The target is a glyoxalase-like domain-containing protein from Propionibacteriales.

Target sequence: MVKIAAVCLHGEDWRRGARFWAEALGYAPHPEAEDVLVPPDGDGPFLAVYGDATHLDLSTSGPEEQQAEIARLESIGAERVPDWPYPKGADFVVMRDPVGNLFCVLDHD

Starting binder sequence: GREKVAREILELIRERMPGFSMPRAFLNILEEILLESNTLEEFRKNYEKKAKKLKFFSRYFKRYYGDVEEFFEEFLKRLQ

Computed backbone of the complex, before any changes:
């Protein structure tokens, strides 16, 4: 079963957005990645601020669960996005829900 | 100079893979590797060194290695 690992938000002024969301949620920037906000108790998804497209990152336990979950999600109305410009070492598959919202299915947790 | 060319290469990286949410901290790490590396061999060593040190980004380093290596070759070409 997939889990929400991160919510990724789109925006150009990422520092202003990160300050807002850190205050709003009580999150803090990750020590190694200031544009990734983490919950204070370490429990819950990350908030990545200001990528190129708003989407969810969904984790799985590994490549086998990833493939099984992609098939299950397709059976309930999700679709793979055609012609996505994947990096050579991609560990994710980009999909849309039945109403067009983007999400990624990761091959790891 | 070298810094200007590095920024041009980072822009190409973002254009080649549109719609990705790559943390800006990772792009800053890539810029540092470009500026520190004078040969492809140095790039490979510096990239792996950063990947081992910065564990939060370990999957990003693996995910993007092949693409960034190609962009490093373009970086060197533009410096000539």

Every structure and every effect on binding described here comes from computation, not from experiment.

## Variant 1: A25T/R63H

The prediction for A25T/R63H is that binding falls sharply. In the starting binder, A25 packs against target A33. Binder R63 lies against target P87, G89 and F92, shares a backbone hydrogen bond with G89 and forms a salt bridge with D91. Histidine is shorter and usually neutral, so it probably cannot do the same work, though the variant has no reliable pose to confirm this. The starting sequence remains the working design, the one on which new mutations are made.

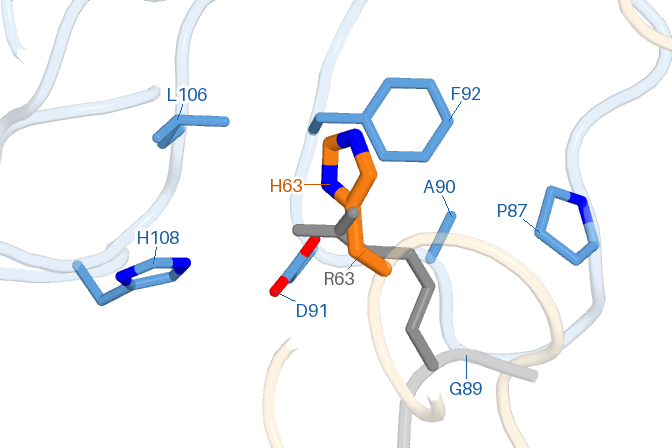
R63H near target P87, G89, D91 and F92, with the old side chain in gray, the new one in orange and target residues in blue. In every panel, a dashed line is a polar contact in that particular model; the text goes by what most predictions agree on, which may be fewer bonds.

## Variant 2: P18E/R59G

With P18E/R59G, predicted binding comes out much weaker than for the working design. Binder P18 rests on target P85, whereas glutamate only grazes target W84. Binder R59 packs against and hydrogen-bonds to target H108, and glycine keeps no stable contact. The lost contacts may both matter, as may the flexibility added to a loop and a helix. Neither mutation is kept.

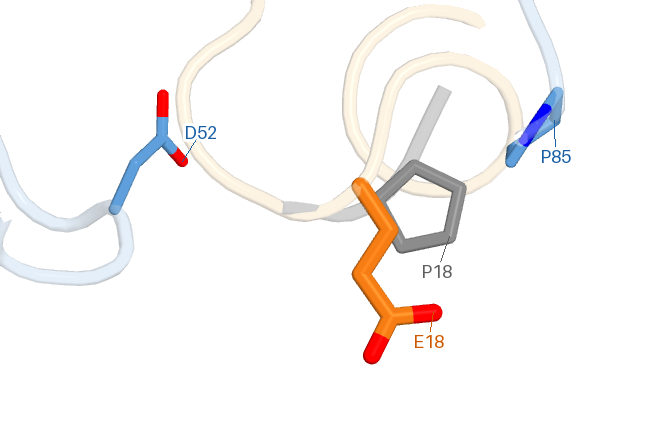
P18E beside target D52 and P85.

## Variant 3: F57Y/G66P

F57Y/G66P is expected to yield a far looser binder, and its placement on the target is uncertain. Binder F57 packs against target E32 and A33, where tyrosine would add a hydroxyl group. Binder G66 only brushes target K88, but it lies in helix 4, which proline could distort because it lacks a backbone NH. The pair is discarded.

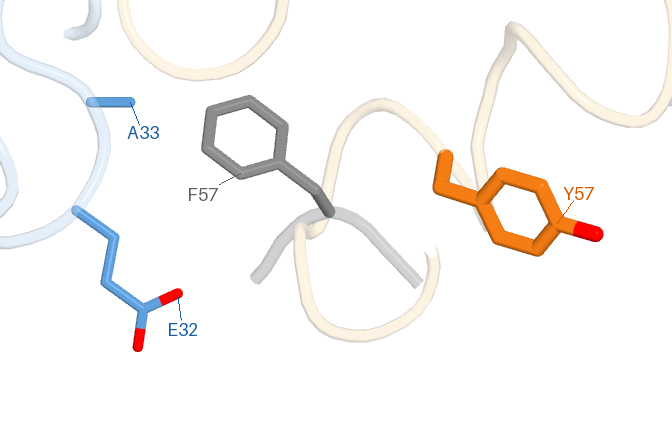
F57Y near target E32 and A33, with the variant superimposed on the earlier design's pose.

## Variant 4: L54F/F56M

For L54F/F56M, the calculation points to a steep drop in binding. Binder L54 makes only glancing contact with target E32, but binder F56 spreads across target H30, E32, A33, V36 and F46, and its backbone hydrogen-bonds to E32. A flexible methionine may cover this patch less well than a flat ring. No dependable pose emerges, and the working design stands.

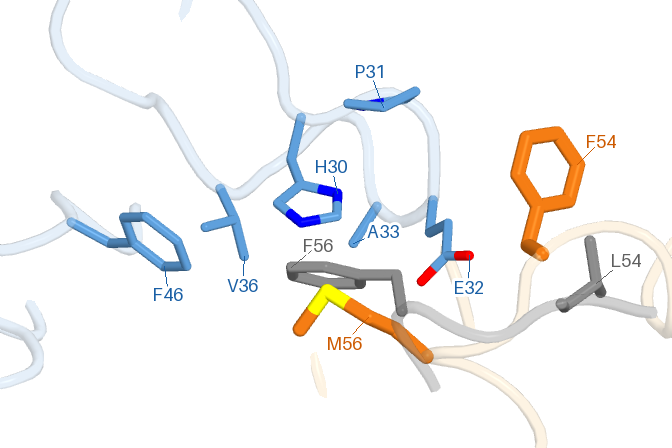
L54F and F56M with target H30, E32, A33, V36 and F46.

## Variant 5: M22R/R59H

With M22R/R59H, modelled binding is far below that of the working design. Binder M22 has no lasting target contact, so arginine there could act by changing the binder's own loop. At binder position 59, histidine lacks the length with which arginine reaches target H108. Both explanations are tentative because the complex cannot be modelled with confidence. The variant is dropped.

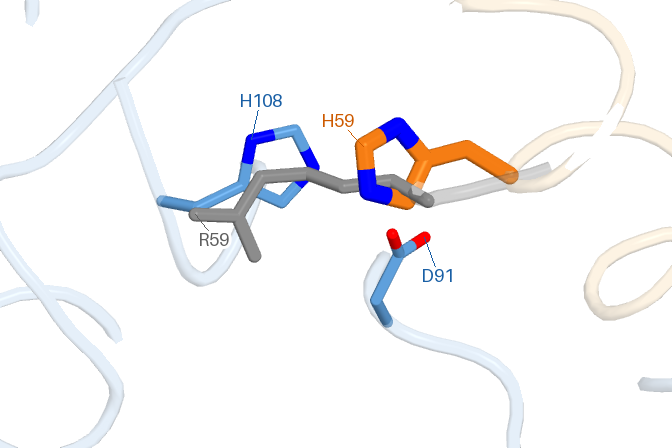
R59H near target D91 and H108.

## Variant 6: R14Y/P18M/R24M/R59Y

R14Y/P18M/R24M/R59Y gives a much weaker predicted binder with no settled pose. Binder R14 forms a salt bridge with target D52, and binder R24 packs on target W14 while its backbone hydrogen-bonds to target D35. Binder P18 and R59, the partners of target P85 and H108, also change. Losing three positive charges against an acidic target is plausibly costly, but no single mutation can be blamed. None is retained.

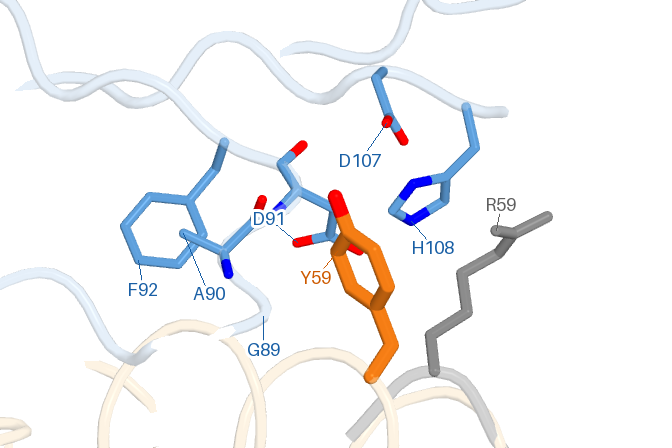
R59Y near target D91, D107 and H108, with the variant overlaid on the earlier design's pose.

## Variant 7: M17Q/R59I

The forecast for M17Q/R59I is a large loss of binding. Binder M17 packs against the nonpolar ring of target P87, a surface probably less suited to glutamine's amide. Isoleucine at binder position 59 has no side-chain group that could hydrogen-bond to target H108. The model finds no convincing arrangement of the two proteins, and the working design is unchanged.

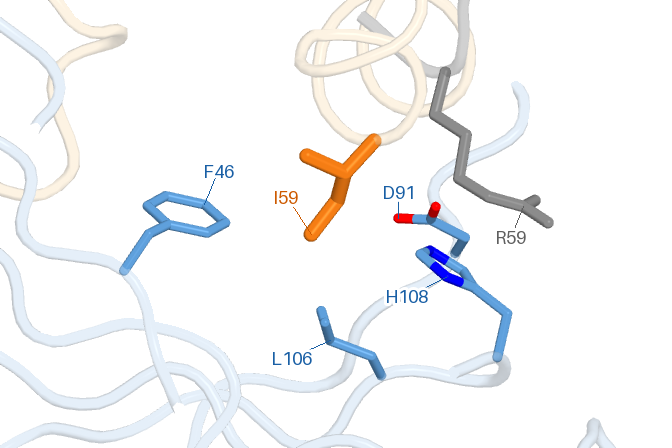
R59I with target D91, L106 and H108.

## Variant 8: P18L/R59A/R63K/D67E

With P18L/R59A/R63K/D67E, computed binding is much poorer and the pose is unresolved. The binder gives up the proline facing target P85 and the arginine facing target H108. R63K keeps its charge but loses the flat guanidinium group that pairs with target D91. D67E lengthens a side chain that packs on target P87 and K88 and hydrogen-bonds to the K88 backbone. Even these conservative exchanges may disturb the fit, though their separate effects are unknown. All four are set aside.

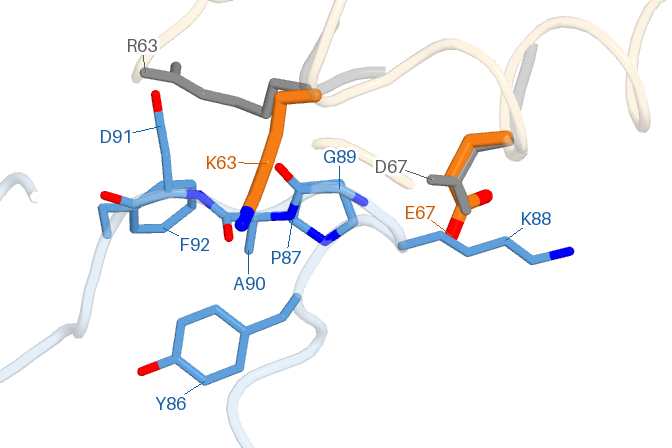
R63K and D67E near target P87, K88, D91 and F92, with the variant placed on the earlier design's pose.

## Variant 9: F56M/Y64P

F56M/Y64P is predicted to bind far more loosely, with no trustworthy pose. Methionine again replaces the binder ring that covers target H30, E32 and A33. Y64P removes a ring that packs on target P87 and puts proline inside helix 4, so it could damage both a contact and the structure supporting it. Neither change is adopted.

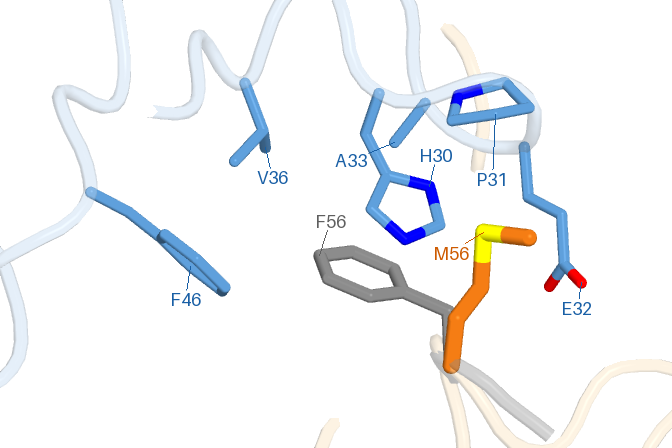
F56M near target H30, E32, A33 and F46, with the variant superimposed on the earlier design's pose.

## Variant 10: S21H/L54R

The prediction for S21H/L54R is that binding rises. Binder S21 only skims target G51, D52 and H55, whereas the larger histidine packs against G51. At binder position 54, arginine turns leucine's faint contact with target E32 into a salt bridge. Binder R24 also gains a salt bridge with target D35 and a hydrogen bond to the target V49 backbone.

In exchange, binder A25 leaves target A33, and binder F56 loses its packing on target V36 and its backbone bond to E32. The better charge pairing probably outweighs these losses, although the mutations share the credit. This variant becomes the working design.

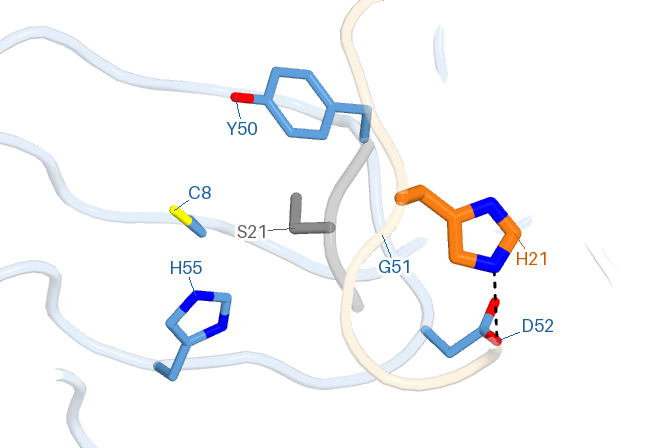
S21H beside target Y50, G51, D52 and H55.

## Variant 11: F56I/F57P

With F56I/F57P, predicted binding comes out far weaker than for the new working design. Of the target H30, E32 and A33 patch covered by binder F56, isoleucine reaches only E32. Proline at binder position 57 keeps no regular contact, and binder R24 loses its bond to the target V49 backbone. The two rings appear to supply breadth that these smaller residues lack, and both phenylalanines stay.

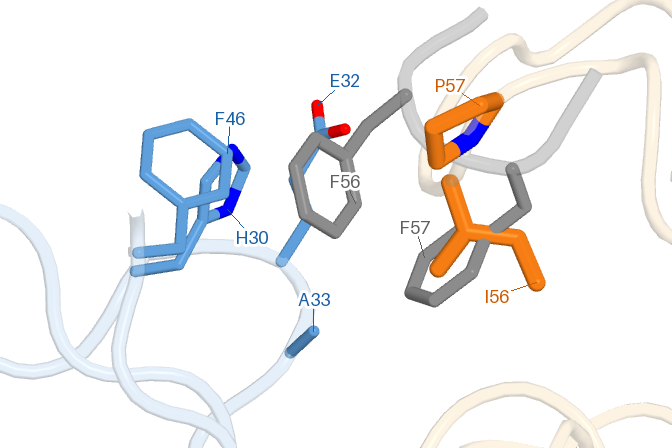
F56I and F57P with target H30, E32, A33 and F46.

## Variant 12: P23Y/R24K/R59Y/R63K

P23Y/R24K/R59Y/R63K yields a much looser binder in the model, with no well-defined pose. Binder P23 fits against target V36 and Y50, where tyrosine may be too bulky. Lysine preserves the charge at binder positions 24 and 63, but has fewer hydrogen-bond donors than arginine to offer around target D35 and D91. R59Y replaces a side chain that now bonds to both target H108 and the D109 backbone. The set is rejected.

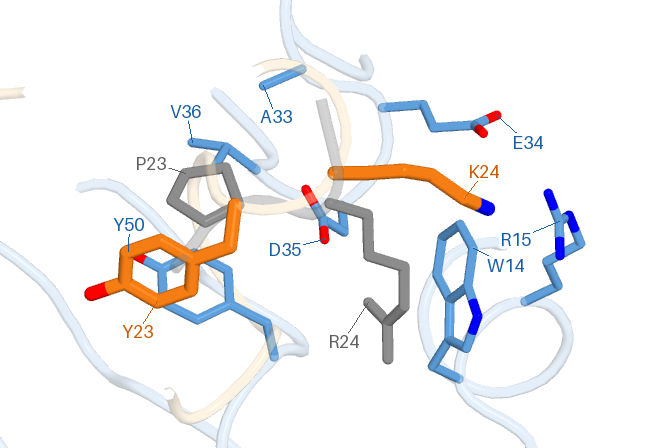
P23Y and R24K near target W14, D35, V36 and Y50, with the variant overlaid on the earlier design's pose.

## Variant 13: F20Y/H21M/G66Y/E70W

For F20Y/H21M/G66Y/E70W, computed binding goes down. Binder F20 packs on target W84, V94 and C104, but tyrosine shifts to P85, Y86 and P87, while binder M21 moves from histidine's site at target G51 to H55, W84 and F92. Binder Y66 gains packing on target K88, but E70W removes the salt bridge to that lysine.

Binder G19, A25 and R54 pick up contacts, while binder M17 leaves target P87 and binder R24 loses its salt bridge with target D35. The new contacts apparently do not repay those lost, and the working design is retained.

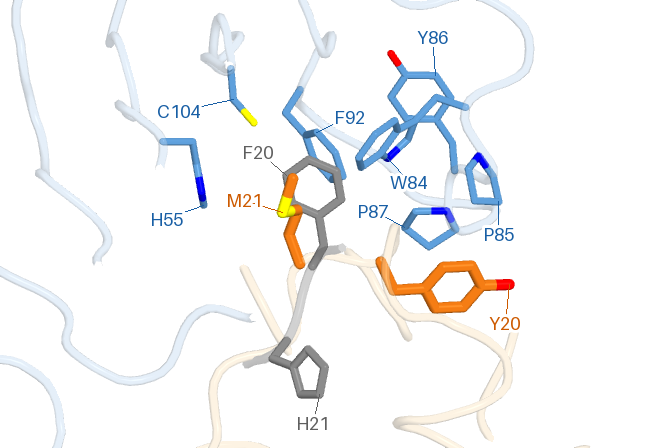
F20Y and H21M among target H55, W84, P85, Y86, P87 and F92.

## Variant 14: R59I/E70R

With R59I/E70R, binding is modelled as weaker than for the working design. Binder I59 still packs on target H108 but cannot make arginine's hydrogen bonds. E70R replaces the salt bridge to target K88 with a likely repulsion between positive charges. Binder A25 regains target A33, but binder M17, R24 and D67 lose contacts with target P87, V49 and K88, respectively. Neither mutation goes forward.

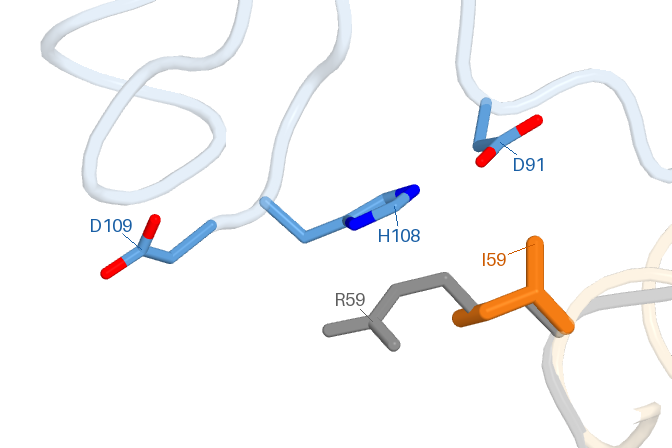
R59I beside target D91, H108 and D109.

## Variant 15: G19A/F57D

G19A/F57D is expected to weaken binding greatly and leaves the pose in doubt. Binder G19 hardly meets target D52, but glycine allows loop conformations that alanine resists. F57D replaces the ring lying on target E32 and A33 with a carboxylate that E32 would tend to repel. Either effect could contribute, and the variant is not kept.

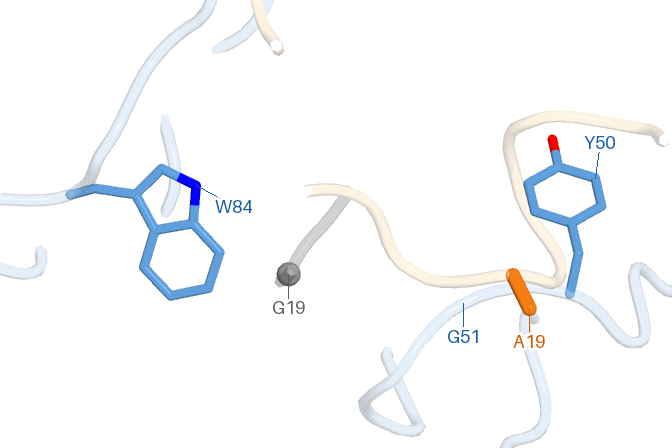
G19A near target Y50, G51 and W84, with the variant placed on the earlier design's pose.

## Variant 16: R63T/Y64L

The calculation for R63T/Y64L shows binding down by a wide margin. Binder T63 keeps the backbone bond to target G89 and the packing on P87, but loses F92 and the D91 salt bridge. Binder L64 still touches target P87. Binder R59 forms salt bridges with target D91 and D107, while binder F20 leaves target W84. Pairing D91 with another arginine does not appear to compensate for these losses, so R63 and Y64 remain.

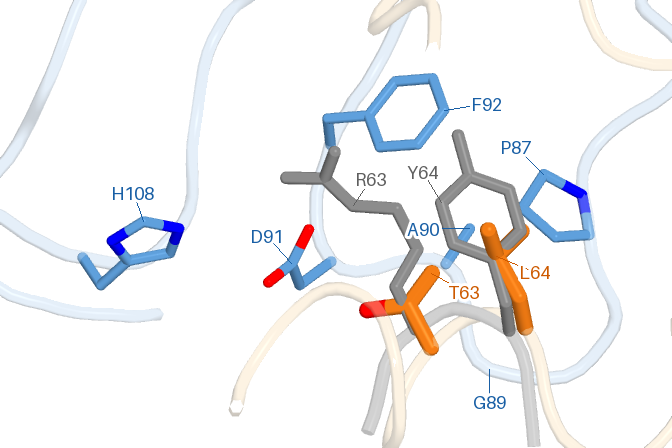
R63T and Y64L with target P87, G89, D91 and F92.

## Variant 17: M17F/N28D/E70D/F75Y

With M17F/N28D/E70D/F75Y, predicted binding comes out stronger than for the working design. Binder F17 packs on target P87 as methionine does, and an aromatic face generally suits a proline ring. Binder D70 preserves the salt bridge with target K88 using a shorter side chain. Binder positions 28 and 75 have no persistent target contact before or after.

Binder R16 gains hydrogen bonds to the backbone of target P85 and Y86, which may explain the improvement, though the contacts do not reveal which mutation is responsible. All four enter the working design.

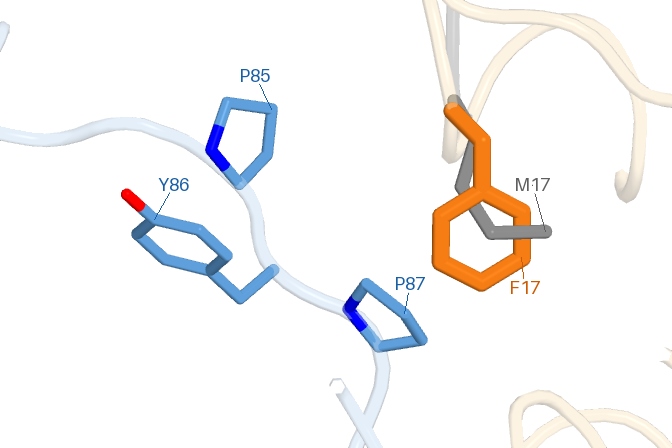
M17F beside target P85, Y86 and P87.

## Variant 18: M22S/R54L/F56V/K62S

M22S/R54L/F56V/K62S produces a far weaker predicted binder. R54L reduces the salt bridge with target E32 to simple packing, and binder R24 loses its packing and salt bridge with target D35. Binder V56 still reaches target H30, E32 and A33, though with a smaller side chain. Binder position 22 loses a marginal contact with target Y50, and position 62 stays marginal at target G89. The missing charge pairs are a likely cause, and the variant is discarded.

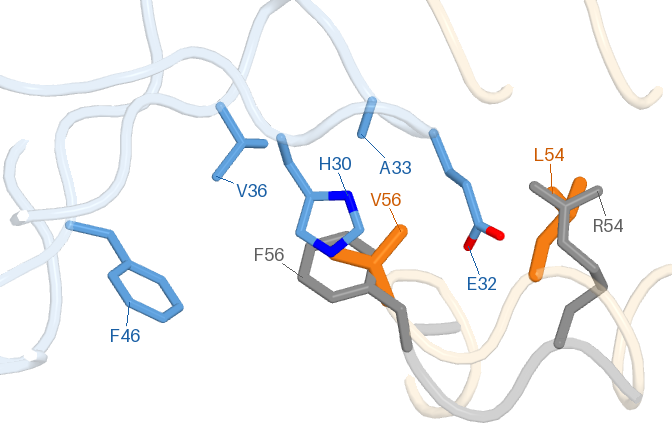
R54L and F56V with target H30, E32 and A33.

## Variant 19: M22F/R59T/R63I/G66W

The prediction for M22F/R59T/R63I/G66W is a large fall in binding. Binder I63 packs along target G89, A90, D91 and F92 and keeps its backbone bond, but loses P87 and the D91 salt bridge. Binder T59 only grazes target D91 and H108. Binder W66 adds packing on target K88, and binder F22 trades a faint contact with target Y50 for one with D35. Extra nonpolar contact seems a poor substitute for the arginines' polar bonds, and the working design stands.

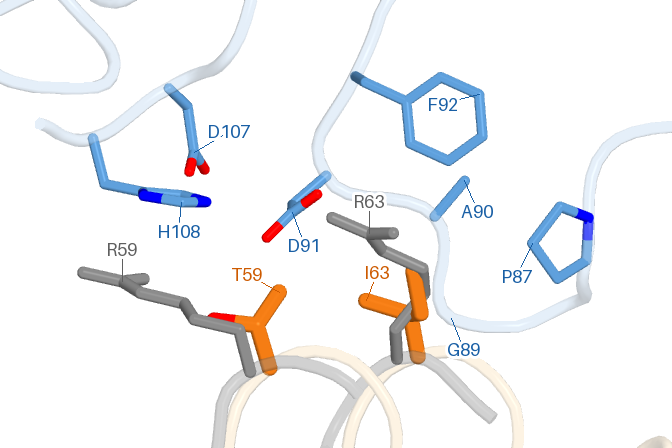
R59T and R63I near target G89, D91, F92 and H108.

## What the target favors

The best design is variant 17, which carries M17F/S21H/N28D/L54R/E70D/F75Y. It has a confidently modelled interface and is predicted to bind far better than the starting sequence.

Final binder sequence: GREKVAREILELIRERFPGFHMPRAFLDILEEILLESNTLEEFRKNYEKKAKKRKFFSRYFKRYYGDVEDFFEEYLKRLQ

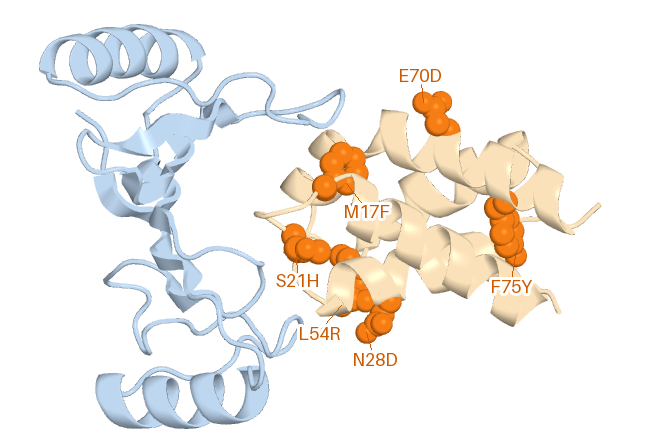
The final complex, with the target in pale blue, the binder in pale orange and side chains that differ from the start as orange spheres.

Because mutations are always tested in groups, the preferences at individual positions are inferences. The predictions favor arginine at binder positions 24, 54 and 63, paired with target D35, E32 and D91, and at position 59, bonded to target H108. Target K88 calls for the opposite charge, with binder D67 at its backbone and an acidic side chain at binder position 70.

Around target P85 and P87, the favored binder offers rings from F17, P18 and Y64, with hydrogen bonds from R16. Binder F20 covers target H55, W84 and V94, and binder G19 bonds to target D52. Binder P23 and Y60 meet target Y50, while binder F56 and F57 together cover target H30, E32 and A33. Binder H21 comes with a predicted gain but is not a clear contact in the final model.

The predictions argue against replacing arginine at binder position 24, 54, 59 or 63, changing either phenylalanine at 56 and 57, putting proline into helix 4, or placing like charges beside target E32 and K88. They also disfavor adding nonpolar bulk at the cost of a salt bridge.